Researcher: The target is a bacterial DUF3052 domain-containing protein, and the binder is a 65-residue minibinder. Here are the two sequences.

Target: MAGYSGTPLHRKLGIKAGHRVALLDAPAGFASALDGLPGGVVVSPALATDAPVDVIVLFVTERRVLTPRLDEARRGMAQDGGLWVAWPKRVSKVPTDVTDHVVREVALPTGLVDNKVCAIDGTWSGLRLVIRRGNRVPVG

Starting binder: QSYKIFKIDLNKISEKEFKKIAKKYGLELSEGIFEDDGVKYAIAYKKDPNSKVYEILKKYEKIDN

Structure prediction before any mutation:
Amino acid sequence: MAGYSGTPLHRKLGIKAGHRVALLDAPAGFASALDGLPGGVVVSPALATDAPVDVIVLFVTERRVLTPRLDEARRGMAQDGGLWVAWPKRVSKVPTDVTDHVVREVALPTGLVDNKVCAIDGTWSGLRLVIRRGNRVPVG
Amino acid sequence: QSYKIFKIDLNKISEKEFKKIAKKYGLELSEGIFEDDGVKYAIAYKKDPNSKVYEILKKYEKIDN
């Protein structure tokens, strides 16, 4: 939560007990903001190659990087998982050509749909993407 | 051939009424109602929409300025 004792970041991101979490291209120190994690959560700076990832947070500042990285993340996400794309807020003054429109423009043709927008922190806006229900393969 | 994305101002048309238009014109909808600066909006999209779709949606489009 942007506020003092509000919603913990892990809860905003939908991180639950036992989840695999990937923080792709995250700014230094971002993982420390995920304090208070539920039991059994595994956090990694890379996509797991041996199991689907339940929550992915992909940080990008450039549209040209977003397209290939989003495709990689989508391929590695769990069928019921969430893929967040994070881009700099205008007020952060971090240069970017990524907006919510750009994220949707790249993601929607791939079979993902957006279902949540929020501030991740003071620097980053986030848009949550999920696999469209008609495109999901049953999990074993 | 590409998807065109439309932000639909839900102060200009109700969600229920817009869903009828979306069905009639074959628009796909995102899974959520979003809000920016006090304006609630929906996201609709369609691959290669024709001019009639643009004409219909123009009336309800959320303007981001």

Modeller: No measured affinities stand behind anything said here; the structures and the better-or-worse calls alike are computed predictions.

Researcher: The first step is I5Y/S30N/F34K. Position 5 is in the binder's first strand, 30 in a loop and 34 in the second strand. The starting sequence is the working design, and its modelled pose is too uncertain to say what Ile5, Ser30 or Phe34 touches. Is I5Y/S30N/F34K an upgrade?

Modeller: No, a downgrade, by the prediction. The variant has no reliable pose either, so contacts can't explain the result. F34K does trade a large aromatic for a charged chain, which may cost greasy contact, but the three swaps came together. The starting sequence stays.

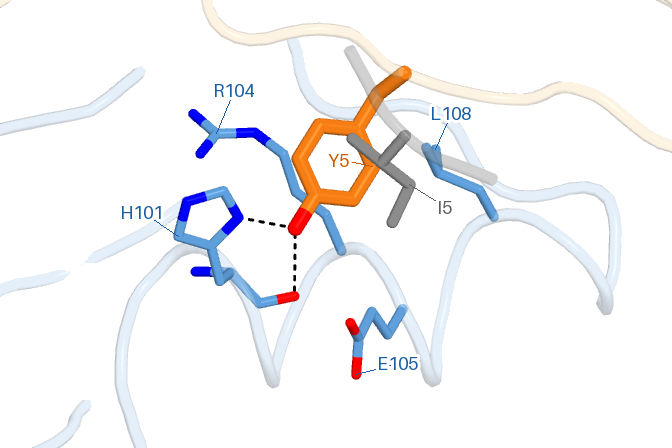
Close-up of I5Y, with the old side chain gray, the new one orange and the target's His101, Arg104, Glu105 and Leu108 blue. Only one of the repeated predictions is pictured each time, with dashes for its possible hydrogen bonds; only those that persist from model to model count as bonds in the text.

Researcher: Next is E28L/E31K/F34V: two loop glutamates and the second-strand Phe34, none with a contact we can trust. True or false: this variant is predicted to bind the target less tightly than the working design does.

Modeller: True, it is predicted to bind less tightly. The new side chains can't be placed with confidence. Two negative charges are gone and one positive has arrived, which could matter if the target's surface nearby is positive. That is only a guess here, and the working design is unchanged.

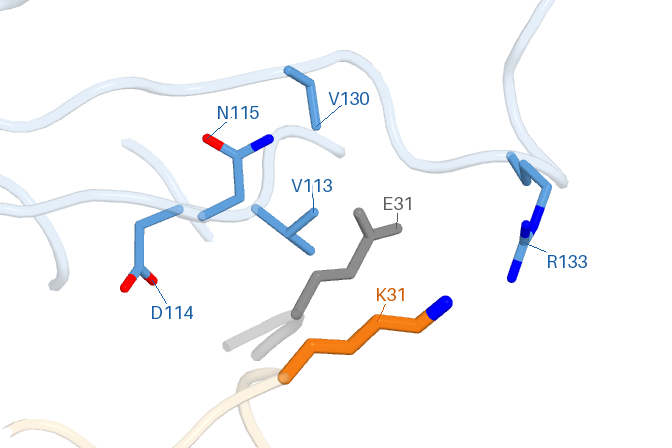
Close-up of E31K, with the target's Val113, Asp114, Asn115, Val130 and Arg133.

Researcher: Then K7L/E31F/F34Y. Lys7 is in the first strand, and again the old contacts are unknown. Would it be a gain or a loss for binding to the target?

Modeller: A loss, as predicted. There is still no dependable pose, so no contacts to compare. K7L and E31F each replace a charge with a greasy side chain, so any charge pairing those residues made would be lost. The variant is dropped.

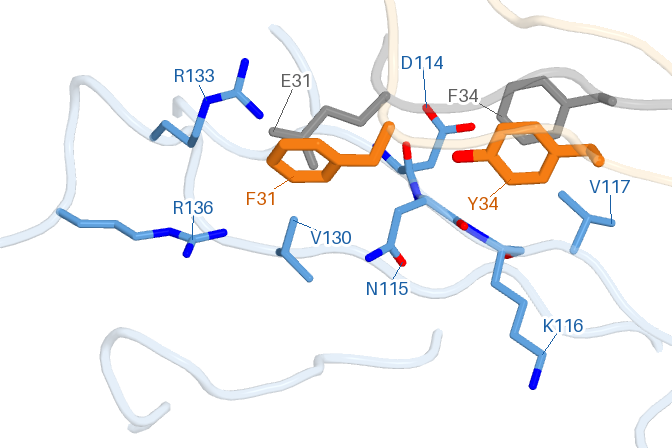
Close-up of F34Y and E31F, with the target's Asp114, Asn115, Lys116, Val117, Val130, Arg133 and Arg136.

Researcher: Now I5M/Y41H/I43L. Tyr41 and Ile43 are in the third strand, and nothing firm is known about what the three old residues touch. Is it an upgrade?

Modeller: No, a downgrade is expected. The pose remains unclear, and the contacts don't say why. Two of the swaps keep a greasy side chain, while Y41H gives up a larger aromatic for a smaller, more polar one. Nothing separates their effects, and the starting sequence holds.

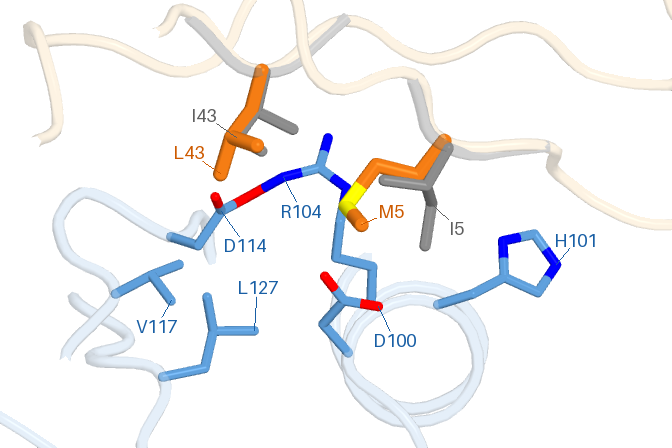
Close-up of I5M and I43L, the old binder laid onto the new pose, with the target's Asp100, His101, Arg104, Asp114, Val117 and Leu127.

Researcher: The next step is I5V/E28Q/L29A, with Leu29 in the same loop as Glu28. The old contacts are still unassigned. True or false: the variant is predicted to bind less tightly than the working design.

Modeller: True, less tightly, according to the model. No trustworthy contacts appear. Two side chains shrink and one loses its charge, so the binder may simply have less to offer, though that can't be checked against a pose. The swaps are not kept.

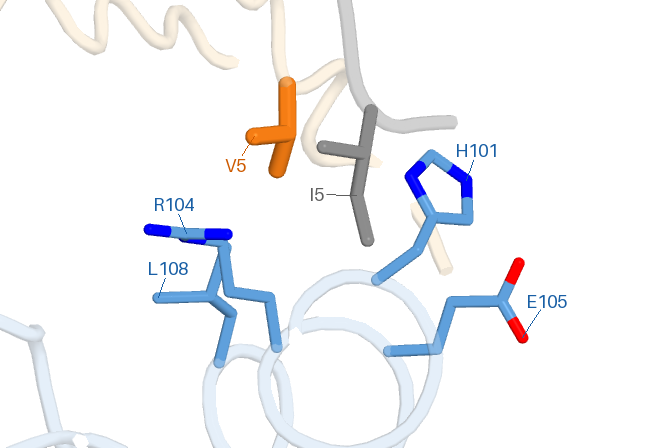
Close-up of I5V, with the target's His101, Arg104, Glu105 and Leu108.

Researcher: E31A/G32N stays within the loop before the second strand. Neither Glu31 nor Gly32 has a contact we can name yet. A gain or a loss for binding to the target?

Modeller: A loss, again only as predicted. The new pose is no clearer than the old. Alanine removes glutamate's charge and most of its reach, while asparagine puts a side chain where glycine had none. Either could hurt, and the step can't say which. We stay with the starting sequence.

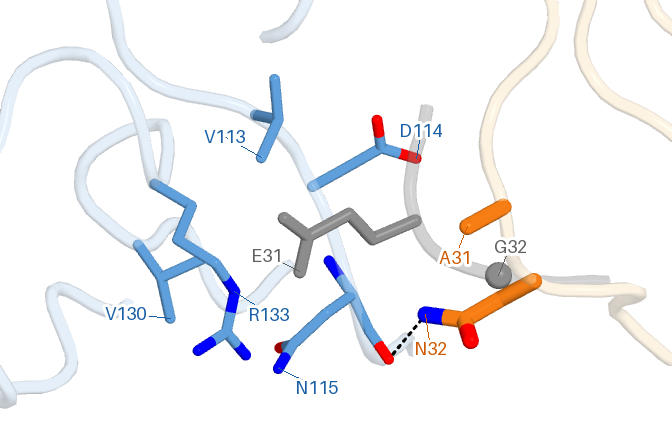
Close-up of E31A and G32N, with the target's Val113, Asp114, Asn115, Val130 and Arg133.

Researcher: Next, K7Y/E28P/L29E: one first-strand swap and two in the loop, all at positions without assigned contacts. Is this an upgrade?

Modeller: No, the model calls it a downgrade. There is no confident placement to explain it. Proline is rigid and may disturb the loop, but K7Y and L29E change charge in the same step, so the cause stays open. Nothing is carried forward.

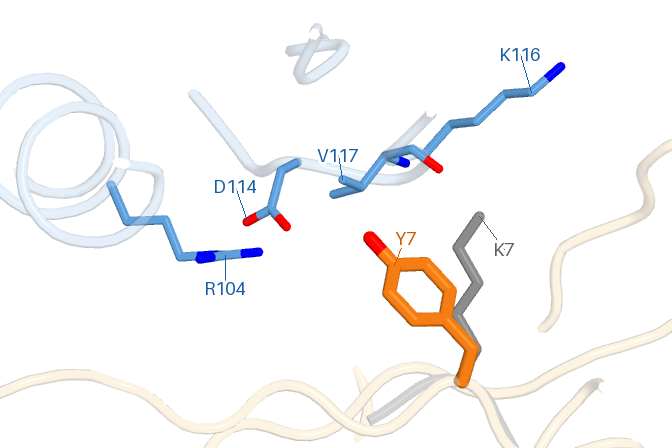
Close-up of K7Y, the old binder laid onto the new pose, with the target's Arg104, Asp114, Lys116 and Val117.

Researcher: I5V/K7P/Y41L touches the first and third strands. The old residues' partners are still unknown. True or false: the variant is predicted to bind the target less tightly than the working design does.

Modeller: True; weaker binding is predicted. The interface is still unresolved. Proline fits poorly inside a strand, so K7P may harm the binder's own fold, but it came with two other swaps. The working design is still the starting sequence.

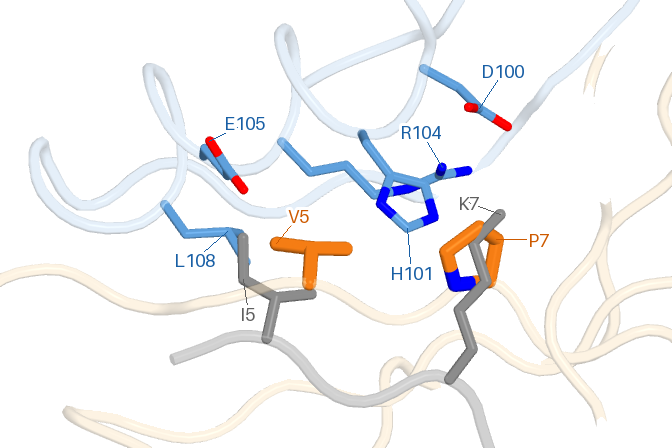
Close-up of I5V and K7P, with the target's Asp100, His101, Arg104, Glu105 and Leu108.

Researcher: Now F34L/I43T/V53I. Phe34 is in the second strand, Ile43 in the third and Val53 in the second helix. None has a reliable contact in the working design. Would this be a gain or a loss for binding to the target?

Modeller: A gain, and a large one, by the prediction. A confident pose now appears. Leu34 packs against the target's Asn115, Lys116 and Val117, and Thr43 hydrogen-bonds to Asp114, while Ile53 has no steady target contact. Leucine's greasy side chain plausibly suits Val117, though the step doesn't isolate it. All three swaps join the working design.

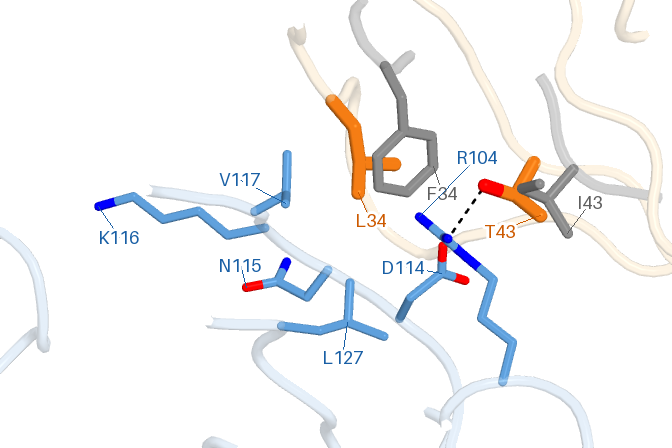
Close-up of F34L and I43T, with the target's Arg104, Asp114, Asn115, Lys116, Val117 and Leu127.

Researcher: Next is L27I/P49L, two loop positions. In the modelled pose, neither Leu27 nor Pro49 keeps a steady contact with the target. Is it an upgrade?

Modeller: Yes, a predicted upgrade. Yet Ile27 and Leu49 don't reach the target either, and the backbone of Glu31 loses a hydrogen bond to Asn115. The contacts don't explain the improvement; an effect on the binder's own fold is possible. Both swaps are kept.

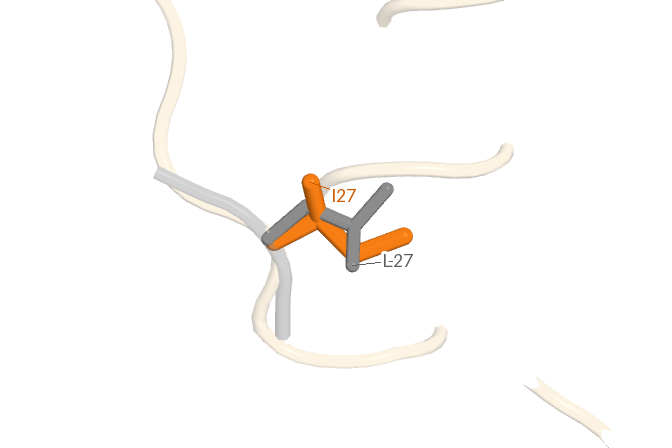
Close-up of L27I, where no target residue is close enough to be drawn.

Researcher: E31K/L34I goes back to two contact positions. Glu31 forms salt bridges with the target's Arg133 and Arg136, hydrogen-bonds to Arg133's backbone, pairs backbone to backbone with Asp114, and packs on Val113, Val130 and Arg132. Leu34 lies against Asp114, Asn115, Lys116 and Val117. True or false: the variant is predicted to bind less tightly than the working design.

Modeller: True, and by a wide margin in the prediction. The confident pose is lost, so no new contacts can be listed. Lysine would bring positive charge to a spot beside two arginines, a likely source of repulsion. L34I came along, so its share is unknown. The working design keeps Glu31 and Leu34.

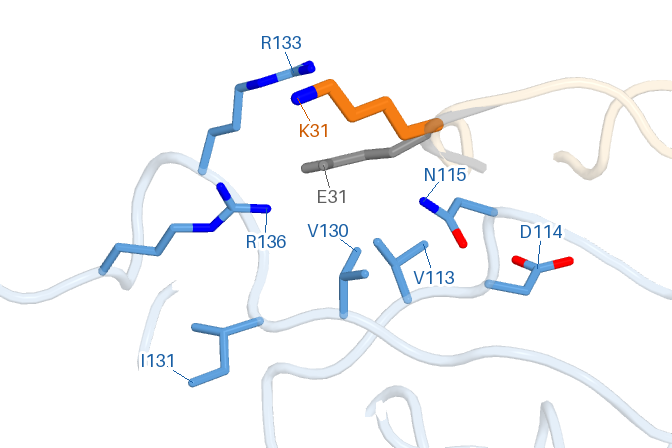
Close-up of E31K, the variant laid onto the earlier design's pose, with the target's Val113, Asp114, Asn115, Val130, Ile131, Arg133 and Arg136.

Researcher: Then I5N/S30H/T43K. Ile5 packs on the target's His101, Arg104 and Glu105, Ser30 on Asp114, and Thr43 hydrogen-bonds to Arg104 and Asp114. A gain or a loss for binding to the target?

Modeller: A loss, and a large one as modelled. The pose is no longer confident. Lys43 would place a positive charge near Arg104, which probably doesn't help, but I5N also swaps a greasy side chain for a polar one, and the effects can't be separated. None of it is adopted.

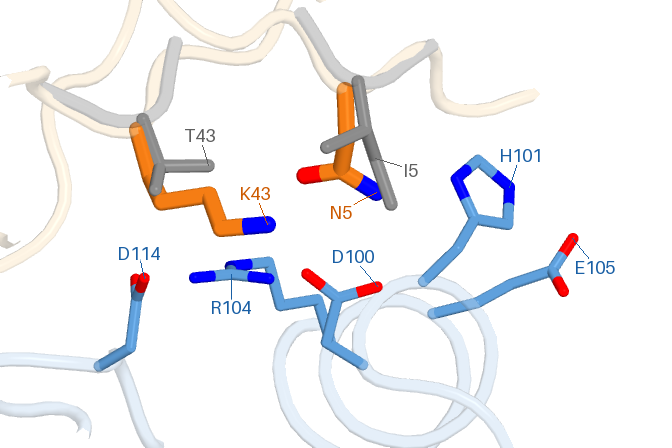
Close-up of I5N and T43K, the variant laid onto the earlier design's pose, with the target's Asp100, His101, Arg104, Glu105 and Asp114.

Researcher: L34Y/L49P/D64N is next. Leu34 packs on Asp114, Asn115, Lys116 and Val117; Leu49 and Asp64 are in loops with no steady target contact. Is this an upgrade?

Modeller: No, the prediction is a severe downgrade. The new contacts look good on paper: Tyr34 hydrogen-bonds to Asp114 and to its backbone, and still packs on Asn115, Lys116 and Val117. Ile5 also gains Leu108, and Glu31 gains Asn115. Against that, Ser30 loses Asp114, and Glu31 loses Val130 and its bond to Arg133's backbone. That balance doesn't clearly account for so large a drop. The previous version stands.

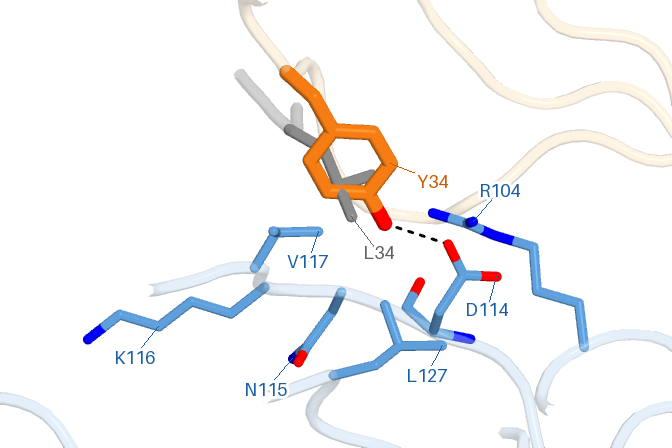
Close-up of L34Y, with the target's Arg104, Asp114, Asn115, Lys116, Val117 and Leu127.

Researcher: Now I5L/Y45H. Ile5 packs on His101, Arg104 and Glu105. Tyr45, in the third strand, packs on the target's Arg104 and Leu108 and hydrogen-bonds to Asp114. True or false: the variant is predicted to bind the target less tightly than the working design does.

Modeller: True, and much less tightly by the model's reckoning. No confident pose survives. Histidine is smaller and more polar than tyrosine, so it may be a poorer partner for Leu108. I5L is a mild change in chemistry, but it wasn't tried alone, so it can't be cleared. Ile5 and Tyr45 remain.

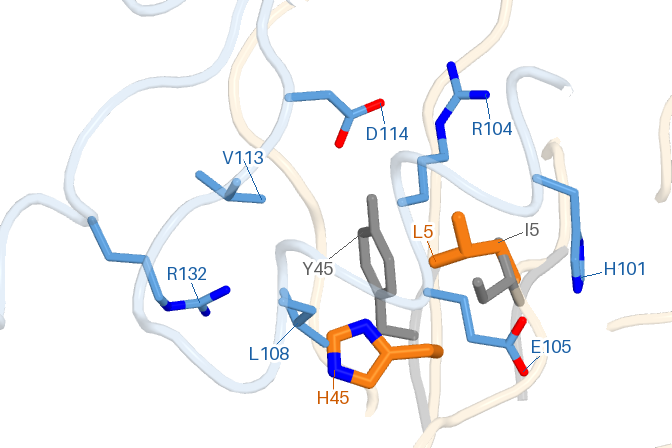
Close-up of I5L and Y45H, the variant laid onto the earlier design's pose, with the target's His101, Arg104, Glu105, Leu108, Val113, Asp114 and Arg132.

Researcher: I5S/K7W/E31I changes three contact residues at once. Ile5 has the packing just described. Lys7 forms a salt bridge with the target's Asp100, though it also sits near the like-charged Arg104. Glu31 has its salt bridges to Arg133 and Arg136. A gain or a loss for binding to the target?

Modeller: A loss is predicted. The binder shifts on the target. Ser5 hydrogen-bonds to His101 through both backbone and side chain, and Trp7 hydrogen-bonds to Asp100, but Ile31 only grazes Asp114 and Asn115. Ile33's backbone picks up bonds with Asn115 and Val117, while Tyr3 loses Leu108. Losing the charge pairs of Lys7 and Glu31 is a plausible cost. These swaps go no further.

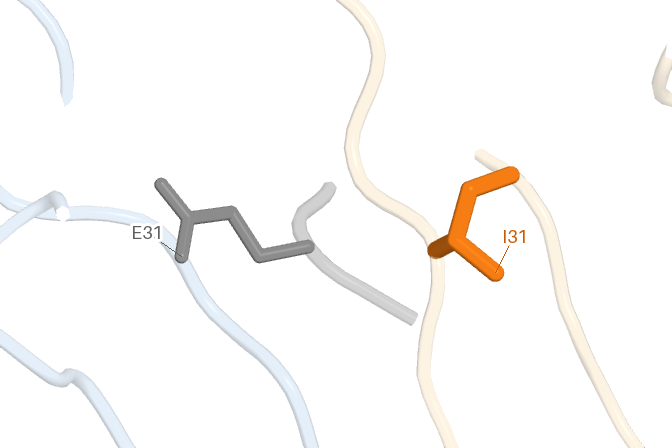
Close-up of E31I, the old binder laid onto the new pose, where no target residue is close enough to be drawn.

Researcher: S2P/A42I comes next, with Ser2 in the loop at the start of the chain and Ala42 in the third strand. Neither holds a steady contact with the target. Is it an upgrade?

Modeller: Yes, an upgrade, as predicted. Pro2 and Ile42 make no steady target contact either. The one change at the interface is that Glu31's backbone regains its hydrogen bond to Asn115. That alone is thin evidence for a cause, since the same bond vanished when L27I/P49L came out ahead. Both swaps enter the working design.

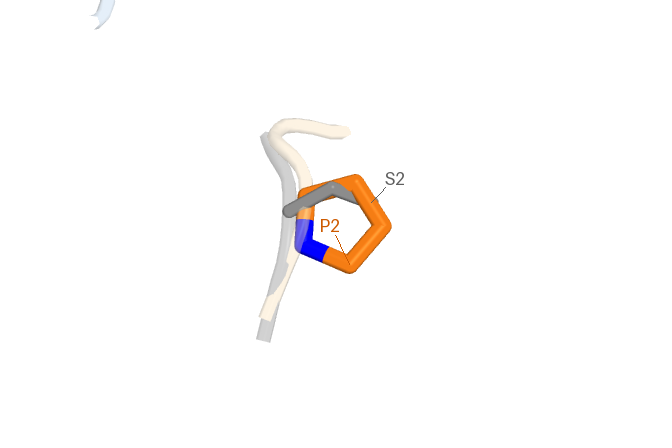
Close-up of S2P, where no target residue is close enough to be drawn.

Researcher: Then Y45F/D48N/E61Q. Tyr45 packs on Arg104 and Leu108 and hydrogen-bonds to Asp114; Asp48 and Glu61 are loop residues without steady target contacts. True or false: the variant is predicted to bind less tightly than the working design.

Modeller: False; it is predicted to bind more tightly. Phe45 gives up the bond to Asp114 and packs on Leu108, Val113 and Arg132. Around it, Tyr3 gains Pro109, Ile5 gains Leu108 and Thr43 packs on Asp114, while Glu31 loses Val130 and its backbone bond to Asn115. Phenylalanine, with no hydroxyl, may simply suit this greasy patch better. Asn48 and Gln61 still don't touch the target, but their part isn't ruled out. All three carry forward.

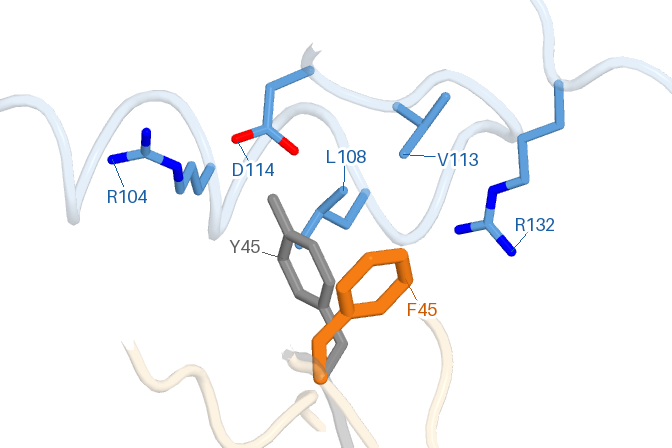
Close-up of Y45F, with the target's Arg104, Leu108, Val113, Asp114 and Arg132.

Researcher: S30F/D36G: Ser30 packs on the target's Asp114, and Asp36, in the second strand, sits near Asp100 with the same negative charge. Would this be a gain or a loss for binding to the target?

Modeller: A loss, and a large one in the prediction. The variant has no confident pose. Removing Asp36 should ease a repulsion, yet that didn't rescue the pair. Phenylalanine is far bulkier than serine and may not fit beside Asp114, but the two swaps were not tested apart. Ser30 and Asp36 stay.

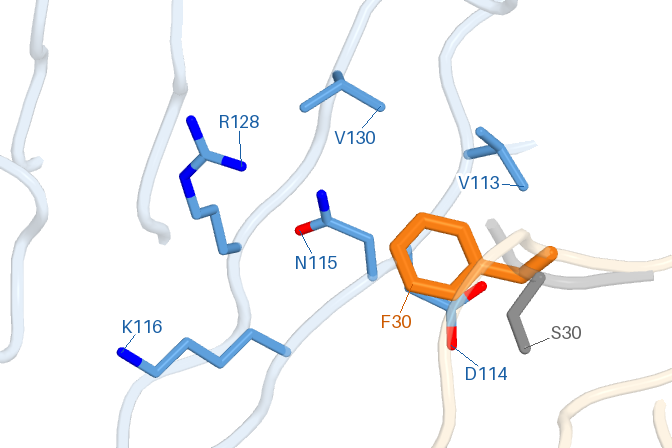
Close-up of S30F, the variant laid onto the earlier design's pose, with the target's Val113, Asp114, Asn115, Lys116, Arg128 and Val130.

Researcher: And K7Y/F45T. Lys7 has its salt bridge with Asp100 and its awkward neighbor Arg104; Phe45 packs on Leu108, Val113 and Arg132. Is this an upgrade?

Modeller: No, a large downgrade is predicted. The pose shifts. Tyr7 hydrogen-bonds to His101 and packs on His101 and Arg104, but Thr45 makes only marginal contact with Leu108. Glu31 also loses its bond to Arg133's backbone, its packing there and its salt bridge to Arg136. Threonine is small and offers little greasy surface, a likely part of the cost. The working design is untouched.

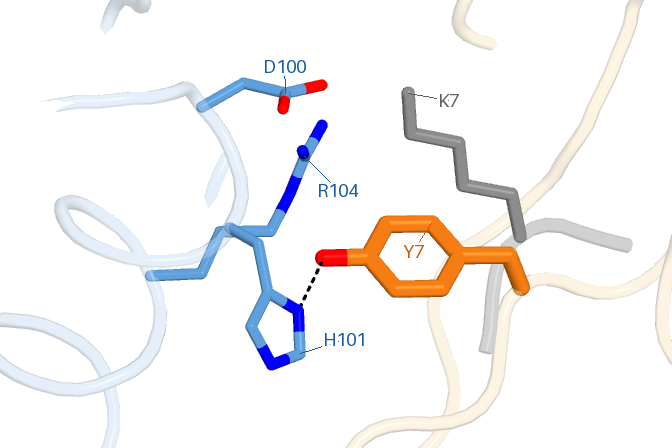
Close-up of K7Y, with the target's Asp100, His101 and Arg104.

Researcher: So which design comes out on top?

Modeller: The one set by Y45F/D48N/E61Q, which also carries F34L/I43T/V53I, L27I/P49L and S2P/A42I. It is predicted to bind far better than the starting sequence, with a confident modelled interface.

Final binder: QPYKIFKIDLNKISEKEFKKIAKKYGIELSEGILEDDGVKYITAFKKNLNSKIYEILKKYQKIDN

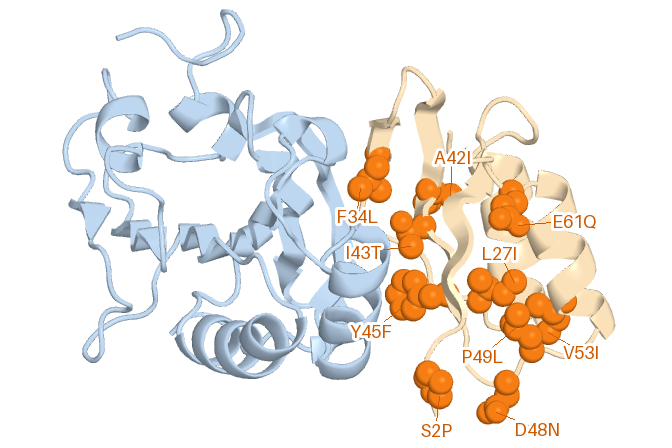
The whole final complex, target pale blue and binder pale orange, with the side chains that differ from the start as orange spheres.

Researcher: What does this target want from a binder?

Modeller: The predictions favor a greasy center flanked by well-placed charges. Ile5 packs on the target's His101, Arg104, Glu105 and Leu108. Tyr, Met, Val, Asn, Leu and Ser were all tried there, and every step fell behind, though always with other swaps. Leu34 covers Asn115, Lys116 and Val117; steps with Lys, Val, Tyr or Ile there did worse, again in company. At 45, a flat aromatic facing Leu108 and Val113 looks best: Phe came with a gain, His and Thr with large losses.

Researcher: And the charges?

Modeller: Glu31 should stay negative to pair with Arg133 and Arg136. Lys, Phe, Ala and Ile all appeared in losing steps. Lys7 pairs with Asp100, and none of its replacements, Leu, Tyr, Pro or Trp, came out ahead. Glu28 also forms a salt bridge, with Arg132. Thr43 suits a small polar role between Arg104 and Asp114, and Tyr41 hydrogen-bonds to Arg104.

Researcher: What should be avoided?

Modeller: Extra positive charge near Arg104, Arg133 or Arg136, and bulk at Ser30, where Asn, His and Phe all sat in losing steps. Asp36 near Asp100 looks like a flaw, but its only test was tied to S30F, so it remains an open question. Swaps away from the interface deserve attention too: L27I/P49L and S2P/A42I were both predicted to help without touching the target. And a new hydrogen bond is no guarantee, as L34Y/L49P/D64N shows.